A nanobody against an HNH endonuclease motif protein

Let's begin with the surface the binder covers. It lies toward the C-terminal end of our target, an HNH endonuclease signature motif containing protein from Enterobacteriaceae, and takes in a strand, a short helix and the neighbouring loops. Every structure and binding effect here is a computed prediction, and none is measured in a laboratory.

Here is the target: MQARIGQGNFRAECLRLYPAGPVTGITFQPLLRASHIKPWSACQTAKERLDPHNGLMLAAHIDTLFDSGWISFANEGDILISNHLDFVTCDKLNLPERIIALPKSSYNYLQWHREYIFKG

And here is the starting nanobody: DVQLVESGGGLVNPGGSLRLSCAASGRNISDYPIGWFRQAPGKEREFVVAISDDGRTVDAVSLEGRFTISRDNAKNTVYLQINSLRPEDTAVYYCASKEPRRYYGTSFRKRADYWGQGTLVTVSS

Computed backbone of the complex, before any changes:
């Protein structure tokens, strides 16, 4: 067992919130990762670390973009794409303009991500 | 204030070639992505080709490499070379560019911020 304590419960709860990945529409769960919005290491409490509203179900490449701050999300679901993301790569990614509106319980985590992770 | 003015459209025989120009003013074309879209009668506007501020290009795969973008920074002008013209290439061709500021939620292929008035290319059948 090399996962963080509680990661199994976190994934299961995130899958209840997101039966399809919100960016890609993928429903085949083995391709989706339960990605923290506010990173696990930046969380101050176990409640934040385990809160499924601090998570998104993301395909691996989307997870990489999000965790490194190349993309973020507005509360209403607009995808924010960094000005520093390579032009050709952005074109190839074919990202949607908007995803589903995100739950209000995620808004504080999303604000943190936009402020501290997103490269702008 | 960015202004884009297309020229070079006209009537061309199938198999022919045409070069369109897009003269930009208000900003240097080397500072932002710029490219071409087209709209055939009764169809939605579609992406053709674009060039980034660092000179790399992307194009629509369905156009089979027949469309080549280039730029002349000294003239602040972007060109579209169209080869092996086909009747289905008949369309109004638009020059378009992205705002060089903070990115606004999609790729150039899906949305541009500034548009020219268009130049008509007609390929005889």
């Amino acid at each position: 067992m090399q996962a963080r304590i509680g990661q199994g419960n976190f994934r299961a709860e995130c899958l209840r919130l997101y039966p399809a990945g919100p960016v890609t529409g993928i429903t085949f769960q083995p391709l989706l990762r339960a990605s923290h919005i506010k990173p696990w290491s930046a969380c101050q409490t176990a409640k934040e670390r385990l809160d499924p509203h601090n998570g998104l179900m993301l395909a691996a490449h989307i997870d990489t973009l999000f965790d490194s701050g190349w993309i973020s999300f507005a509360n209403e679901g607009d995808i924010l794409i960094s000005n520093h993301l390579d032009f050709v790569t952005c074109d190839k990614l074919n990202l949607p303009e908007r995803i589903i509106a995100l739950p209000k319980s995620s808004y504080n985590y999303l604000q943190w991500h936009r402020e501290y992770i997103f490269k702008g | 204030d960015v202004q884009l003015v297309e020229s070079g459209g006209g009537l061309v025989n199938p198999g022919g070639s045409l070069r369109l120009s897009c003269a930009a003013s208000g900003r240097n074309i080397s500072d932002y992505p710029i490219g071409w879209f087209r709209q055939a009668p009764g169809k939605e506007r579609e992406f053709v080709v674009a060039i980034s501020d660092d000179g790399r290009t992307v194009d629509a795969v369905s156009l089979e490499g027949r469309f080549t973008i280039s730029r002349d920074n000294a003239k602040n002008t972007v060109y579209l070379q169209i080869n092996s013209l086909r009747p289905e290439d008949t369309a109004v061709y638009y020059c378009a560019s992205k705002e060089p500021r903070r990115y606004y939620g999609t790729s150039f292929r899906k949305r541009a911020d500034y548009w020219g008035q268009g130049t008509l290319v007609t390929v005889s059948s």

Residues are numbered sequentially along each chain, with no antibody numbering scheme. Every swap is in the binder, and each variant is built on the current lead, the best design so far.

1. We start with Arg102→Glu in CDR3. The starting design has no reliable docked position, so we cannot say what the arginine touches. Seemingly, the variant's predicted affinity is lower than that of the start. It finds no reliable position either, leaving no contacts to explain the drop.

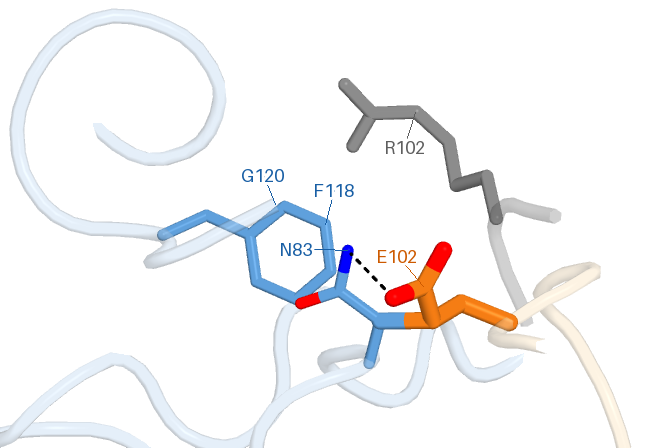
Arg102→Glu near target Asn83, Phe118 and Gly120, with the old side chain gray, the new one orange and target residues blue. Each close-up shows one of several predicted models, with close polar atoms joined by dashes; a bond that most other predictions lack is treated as absent in the text.

2. Next comes Ser52→Gly/Arg56→Ser/Arg102→Glu, two CDR2 swaps and one in CDR3, again with no known contacts beforehand. In terms of predicted binding, this is an improvement, and it becomes the current lead. A pose emerges in which Gly52 grazes target Phe87, Ser56 grazes target Phe87 and Val88, and Glu102 brushes target Ile81 and Asn83. Since Glu102 alone did not help, the CDR2 changes probably contribute, perhaps by clearing space beside the helix.

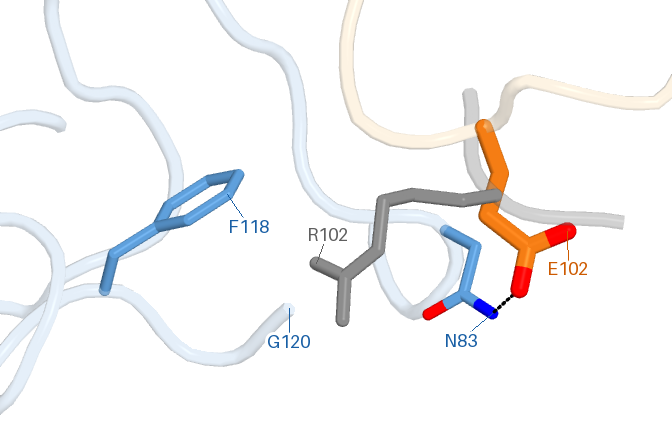
Arg102→Glu, one of this variant's swaps, with target Asn83, Phe118 and Gly120.

3. Glu102→Tyr replaces that light touch on target Ile81 and Asn83 with an aromatic ring. The modelled binder is comparable to the current lead, which we keep. Tyr102 rests on target Asn83, and binder Tyr104 now leans on target Asp78, but the added packing apparently buys little.

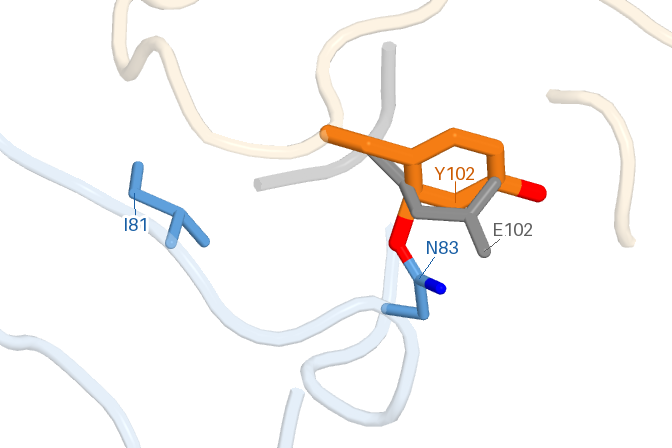
Glu102→Tyr beside target Ile81 and Asn83.

4. Now take Tyr103→Ser/Tyr104→Phe/Thr106→Ser, all in CDR3. Tyr103 lies against target Phe118 and Gly120, Tyr104 skims target Ile79, and Thr106 sits on target Glu97 while hydrogen bonding to the target's Leu95 backbone. Predicted engagement is about the same, so the lead stays. Ser103 grazes target Leu80, Phe104 packs against it, and Ser106 keeps only the Glu97 contact. Binder Gly105 gains a backbone hydrogen bond with target Ile79, so gains may offset losses.

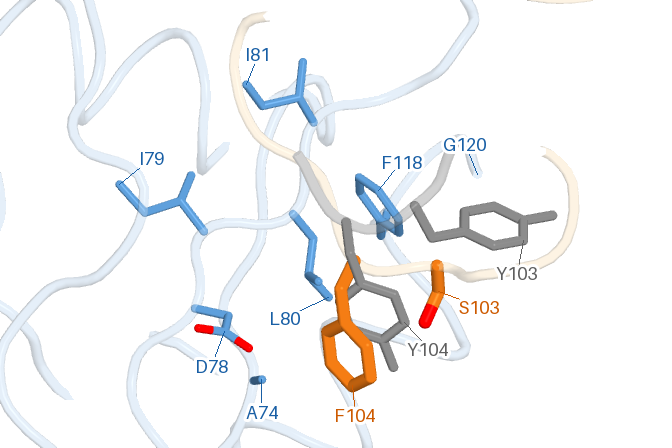
Tyr103→Ser and Tyr104→Phe, with target residues including Ile79, Leu80, Phe118 and Gly120.

5. Tyr103→Lys changes only the ring that covers target Phe118 and Gly120. It seems to leave predicted affinity intact, and the lead stands. The lysine makes no lasting contact, which suggests that this ring contributes little despite its packing.

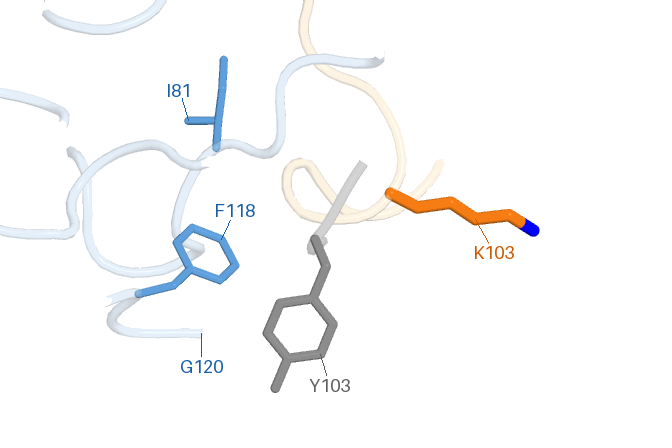
Tyr103→Lys near target Ile81, Phe118 and Gly120.

6. Consider Tyr104→Leu/Arg109→Lys/Lys110→Thr. Tyr104 skims target Ile79, Arg109 forms a salt bridge with target Asp91, and Lys110 lies on target Asn94, hydrogen bonding to it and to the backbones of Asn94 and Leu95. The computed verdict is strongly detrimental, and we discard the variant. No dependable pose remains. Threonine lacks lysine's reach and charge, and lysine offers fewer hydrogen bonds than arginine, so polar anchors may be lost, though we cannot separate the three swaps.

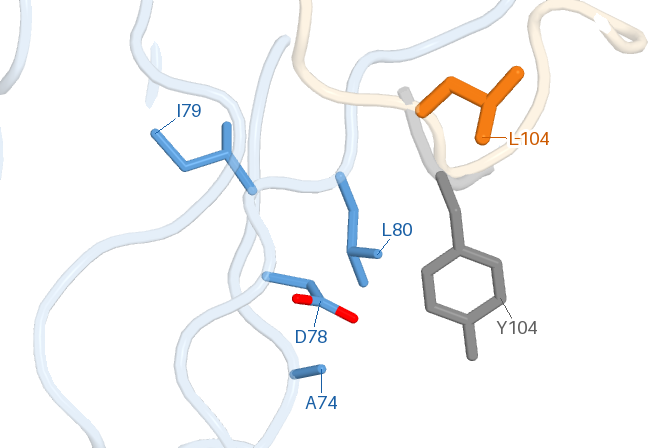
Tyr104→Leu near target Ala74, Asp78, Ile79 and Leu80.

7. Glu102→Asn puts a shorter, neutral side chain where the glutamate brushes target Ile81 and Asn83. Its predicted affinity appears the same as the current lead's, so we keep the glutamate. Asn102 hydrogen bonds to target Asn83 without evident benefit, and the negative charge looks dispensable in this design.

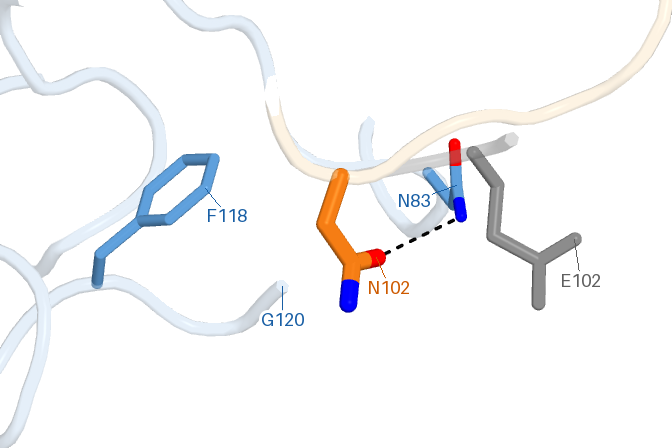
Glu102→Asn with target Asn83, Phe118 and Gly120, the old binder laid onto the new pose.

8. We turn to Gly52→Phe/Val58→Phe/Tyr103→Asn. Gly52 grazes target Phe87, Val58 nestles against target Phe87, Val88 and Asp91, and Tyr103 covers target Phe118 and Gly120. For predicted binding, this is a large step backward, and the lead is unchanged. The binder no longer docks convincingly. Position 103 has already tolerated serine and lysine, so the likelier cause is crowding of the helix by one or both phenylalanines.

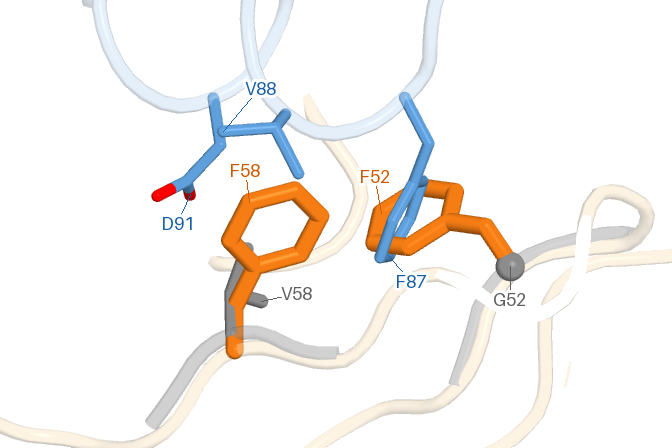
Gly52→Phe and Val58→Phe with target Phe87, Val88 and Asp91, the variant laid onto the earlier design's pose.

9. In Ile51→Glu/Gly52→Ser/Tyr103→Phe, the two CDR2 residues being replaced lightly touch target Phe87, while Tyr103 rests on target Phe118 and Gly120. The modelled binder is weaker than the current lead and is dropped. Again there is no dependable pose. This isoleucine usually points into a nanobody's core, so a charge there could unsettle CDR2, but the swap is not tested alone.

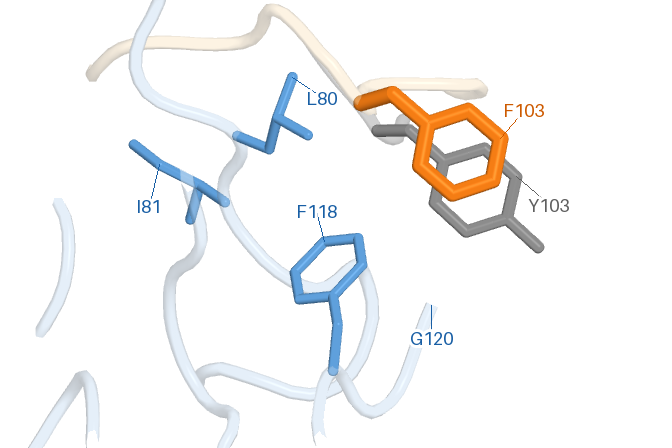
Tyr103→Phe near target Leu80, Ile81, Phe118 and Gly120.

10. Ser56→Gly removes a CDR2 side chain that grazes target Phe87 and Val88. Predicted engagement improves, and this becomes the current lead. Gly56 makes the same light contacts, and the changes lie elsewhere. Binder Arg101 hydrogen bonds to the target's Leu85 backbone and binder Tyr104 meets target Asp78, although binder Lys110 stops packing against target Asn94 and binder Asp54 approaches the like-charged target Asp86. Glycine's freedom may let the loop settle more comfortably.

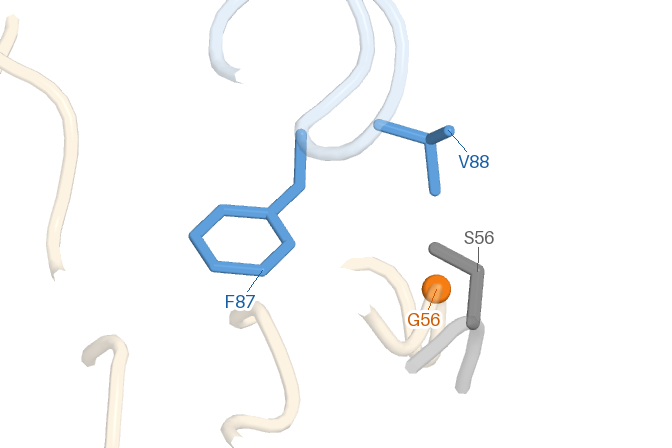
Ser56→Gly beside target Phe87 and Val88.

11. Val58→Leu enlarges the CDR2 residue seated on target Phe87, Val88 and Asp91. It seems to diminish predicted affinity, so valine stays. Leucine keeps Phe87 and Asp91 but trades Val88 for target Lys92. Binder Phe108 gains a backbone hydrogen bond to target Asp91, while binder Lys110 loses its bond to the target's Leu95 backbone. The longer side chain plausibly nudges the binder out of its seat.

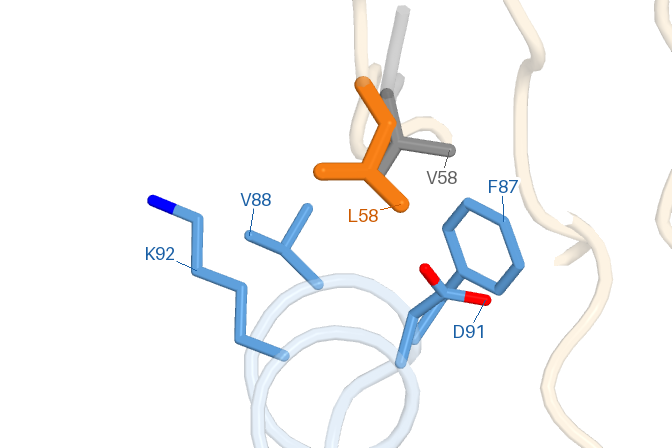
Val58→Leu with target Phe87, Val88, Asp91 and Lys92.

12. Next is Gly52→Ser/Lys98→Gln/Ser107→Thr. Gly52 grazes target Phe87, and in CDR3, Lys98 has no lasting contact and Ser107 brushes target Asp91. The computed verdict is strongly beneficial, giving us a new lead. Ser52 packs against target Phe87 and Thr107 against target Cys90, while Gln98 stays clear. The backbones of binder Arg101 and Glu102 now hydrogen bond to target Asn83, and binder Tyr104 pairs backbone to backbone with target Ile81. Binder Asp54 and Arg101 give up bonds to the target's Phe87 and Leu85 backbones, and Tyr104 leaves target Asp78. Snugger packing and strand-like pairing may explain the gain, though no single swap can claim it.

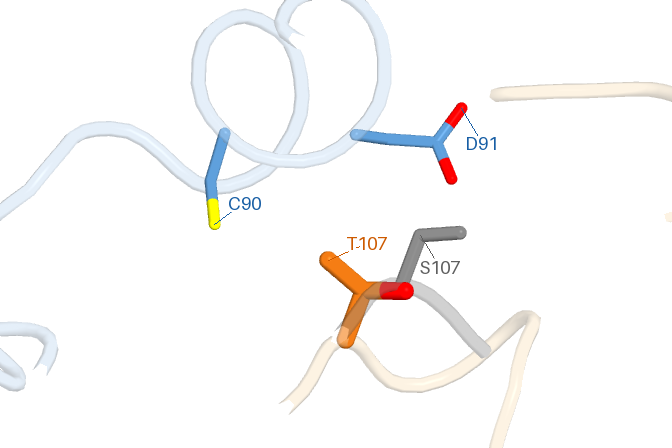
Ser107→Thr beside target Cys90 and Asp91.

13. Ile34→Leu alters a CDR1 residue with no steady hold on the target. Predicted affinity looks the same as the current lead's, and we keep isoleucine. Leucine also stays out of the interface, so the fold presumably accepts either.

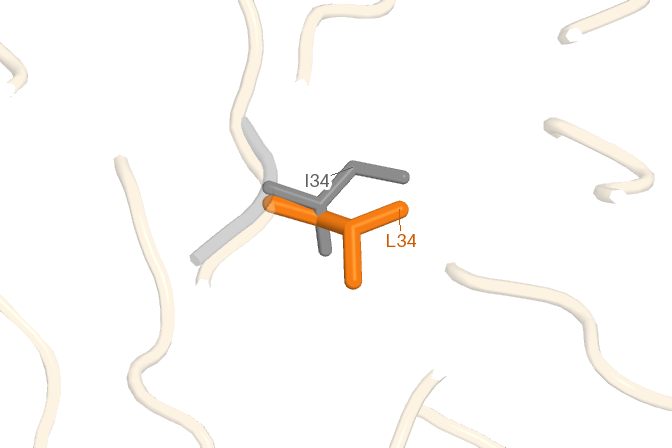
Ile34→Leu, with no target residue close enough to draw.

14. Glu102→Thr changes a residue whose backbone now hydrogen bonds to target Asn83. In predicted binding, it is a large step backward, and the lead holds. Thr102 has no steady contact, and binder Tyr104 loses its pairing with target Ile81 and its packing against Asn83, shifting to target Leu80. Tyrosine and asparagine were tolerated here in an earlier lead. Unlike them, threonine branches right beside the backbone, which may distort the loop.

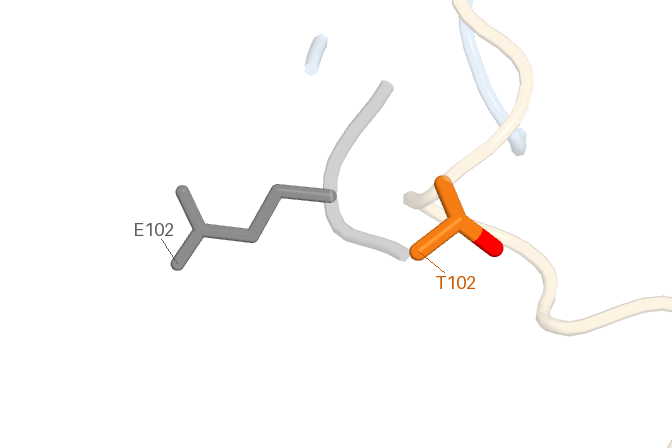
Glu102→Thr, the old binder laid onto the new pose, with no target residue close enough to draw.

15. Pro33→Arg replaces a CDR1 residue resting on target Phe87. The modelled binder is comparable to the current lead, so proline stays. Arginine also lies against Phe87. Binder Asp54 is no longer close to target Asp86, but binder Glu102 loses a backbone bond to target Asn83, and these effects may cancel.

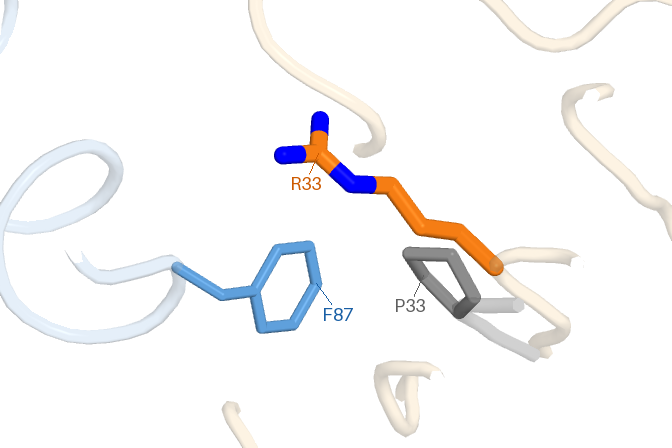
Pro33→Arg against target Phe87.

The best design overall is variant 12. It carries Arg56→Gly/Lys98→Gln/Arg102→Glu/Ser107→Thr relative to the start, with position 52 back to serine. It is predicted to bind far better than the start, though its interface is modelled with only moderate confidence.

Its sequence is: DVQLVESGGGLVNPGGSLRLSCAASGRNISDYPIGWFRQAPGKEREFVVAISDDGGTVDAVSLEGRFTISRDNAKNTVYLQINSLRPEDTAVYYCASQEPREYYGTTFRKRADYWGQGTLVTVSS

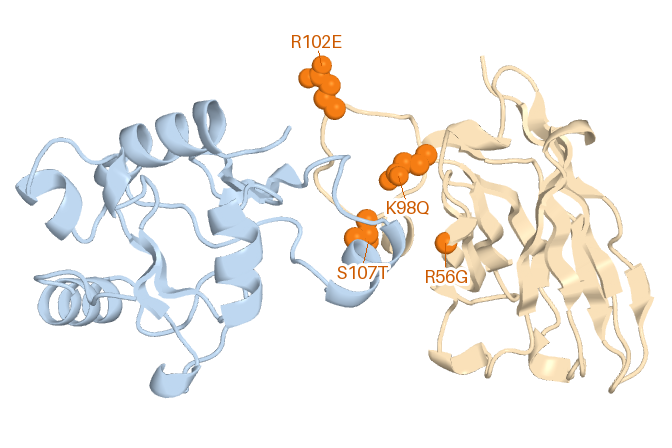
The final complex, target pale blue and binder pale orange, with side chains that differ from the start as orange spheres.

So what does this target want? The predictions favor surrounding its Phe87 with binder Pro33, Ala50, Ser52, Val58 and Phe108. They favor compact CDR2 residues against the helix, with glycine at 56 and valine at 58, and the best design sets Thr107 against target Cys90.

They also favor a CDR3 whose backbone, at 101, 102 and 104, can hydrogen bond to target Asn83 and Ile81. Polar residues complete the modelled grip: binder Arg109 pairs with target Asp91, Lys110 reaches the target's Leu95 backbone, and Thr106 bonds to target Glu97. Binder positions 33, 34 and 103 look more forgiving.

The clearest things to avoid are threonine at 102 and leucine at 58. On evidence from combined swaps only, the predictions also disfavor aromatic bulk at 52 and 58, a charge at 51, and replacing the long basic side chains at 109 and 110.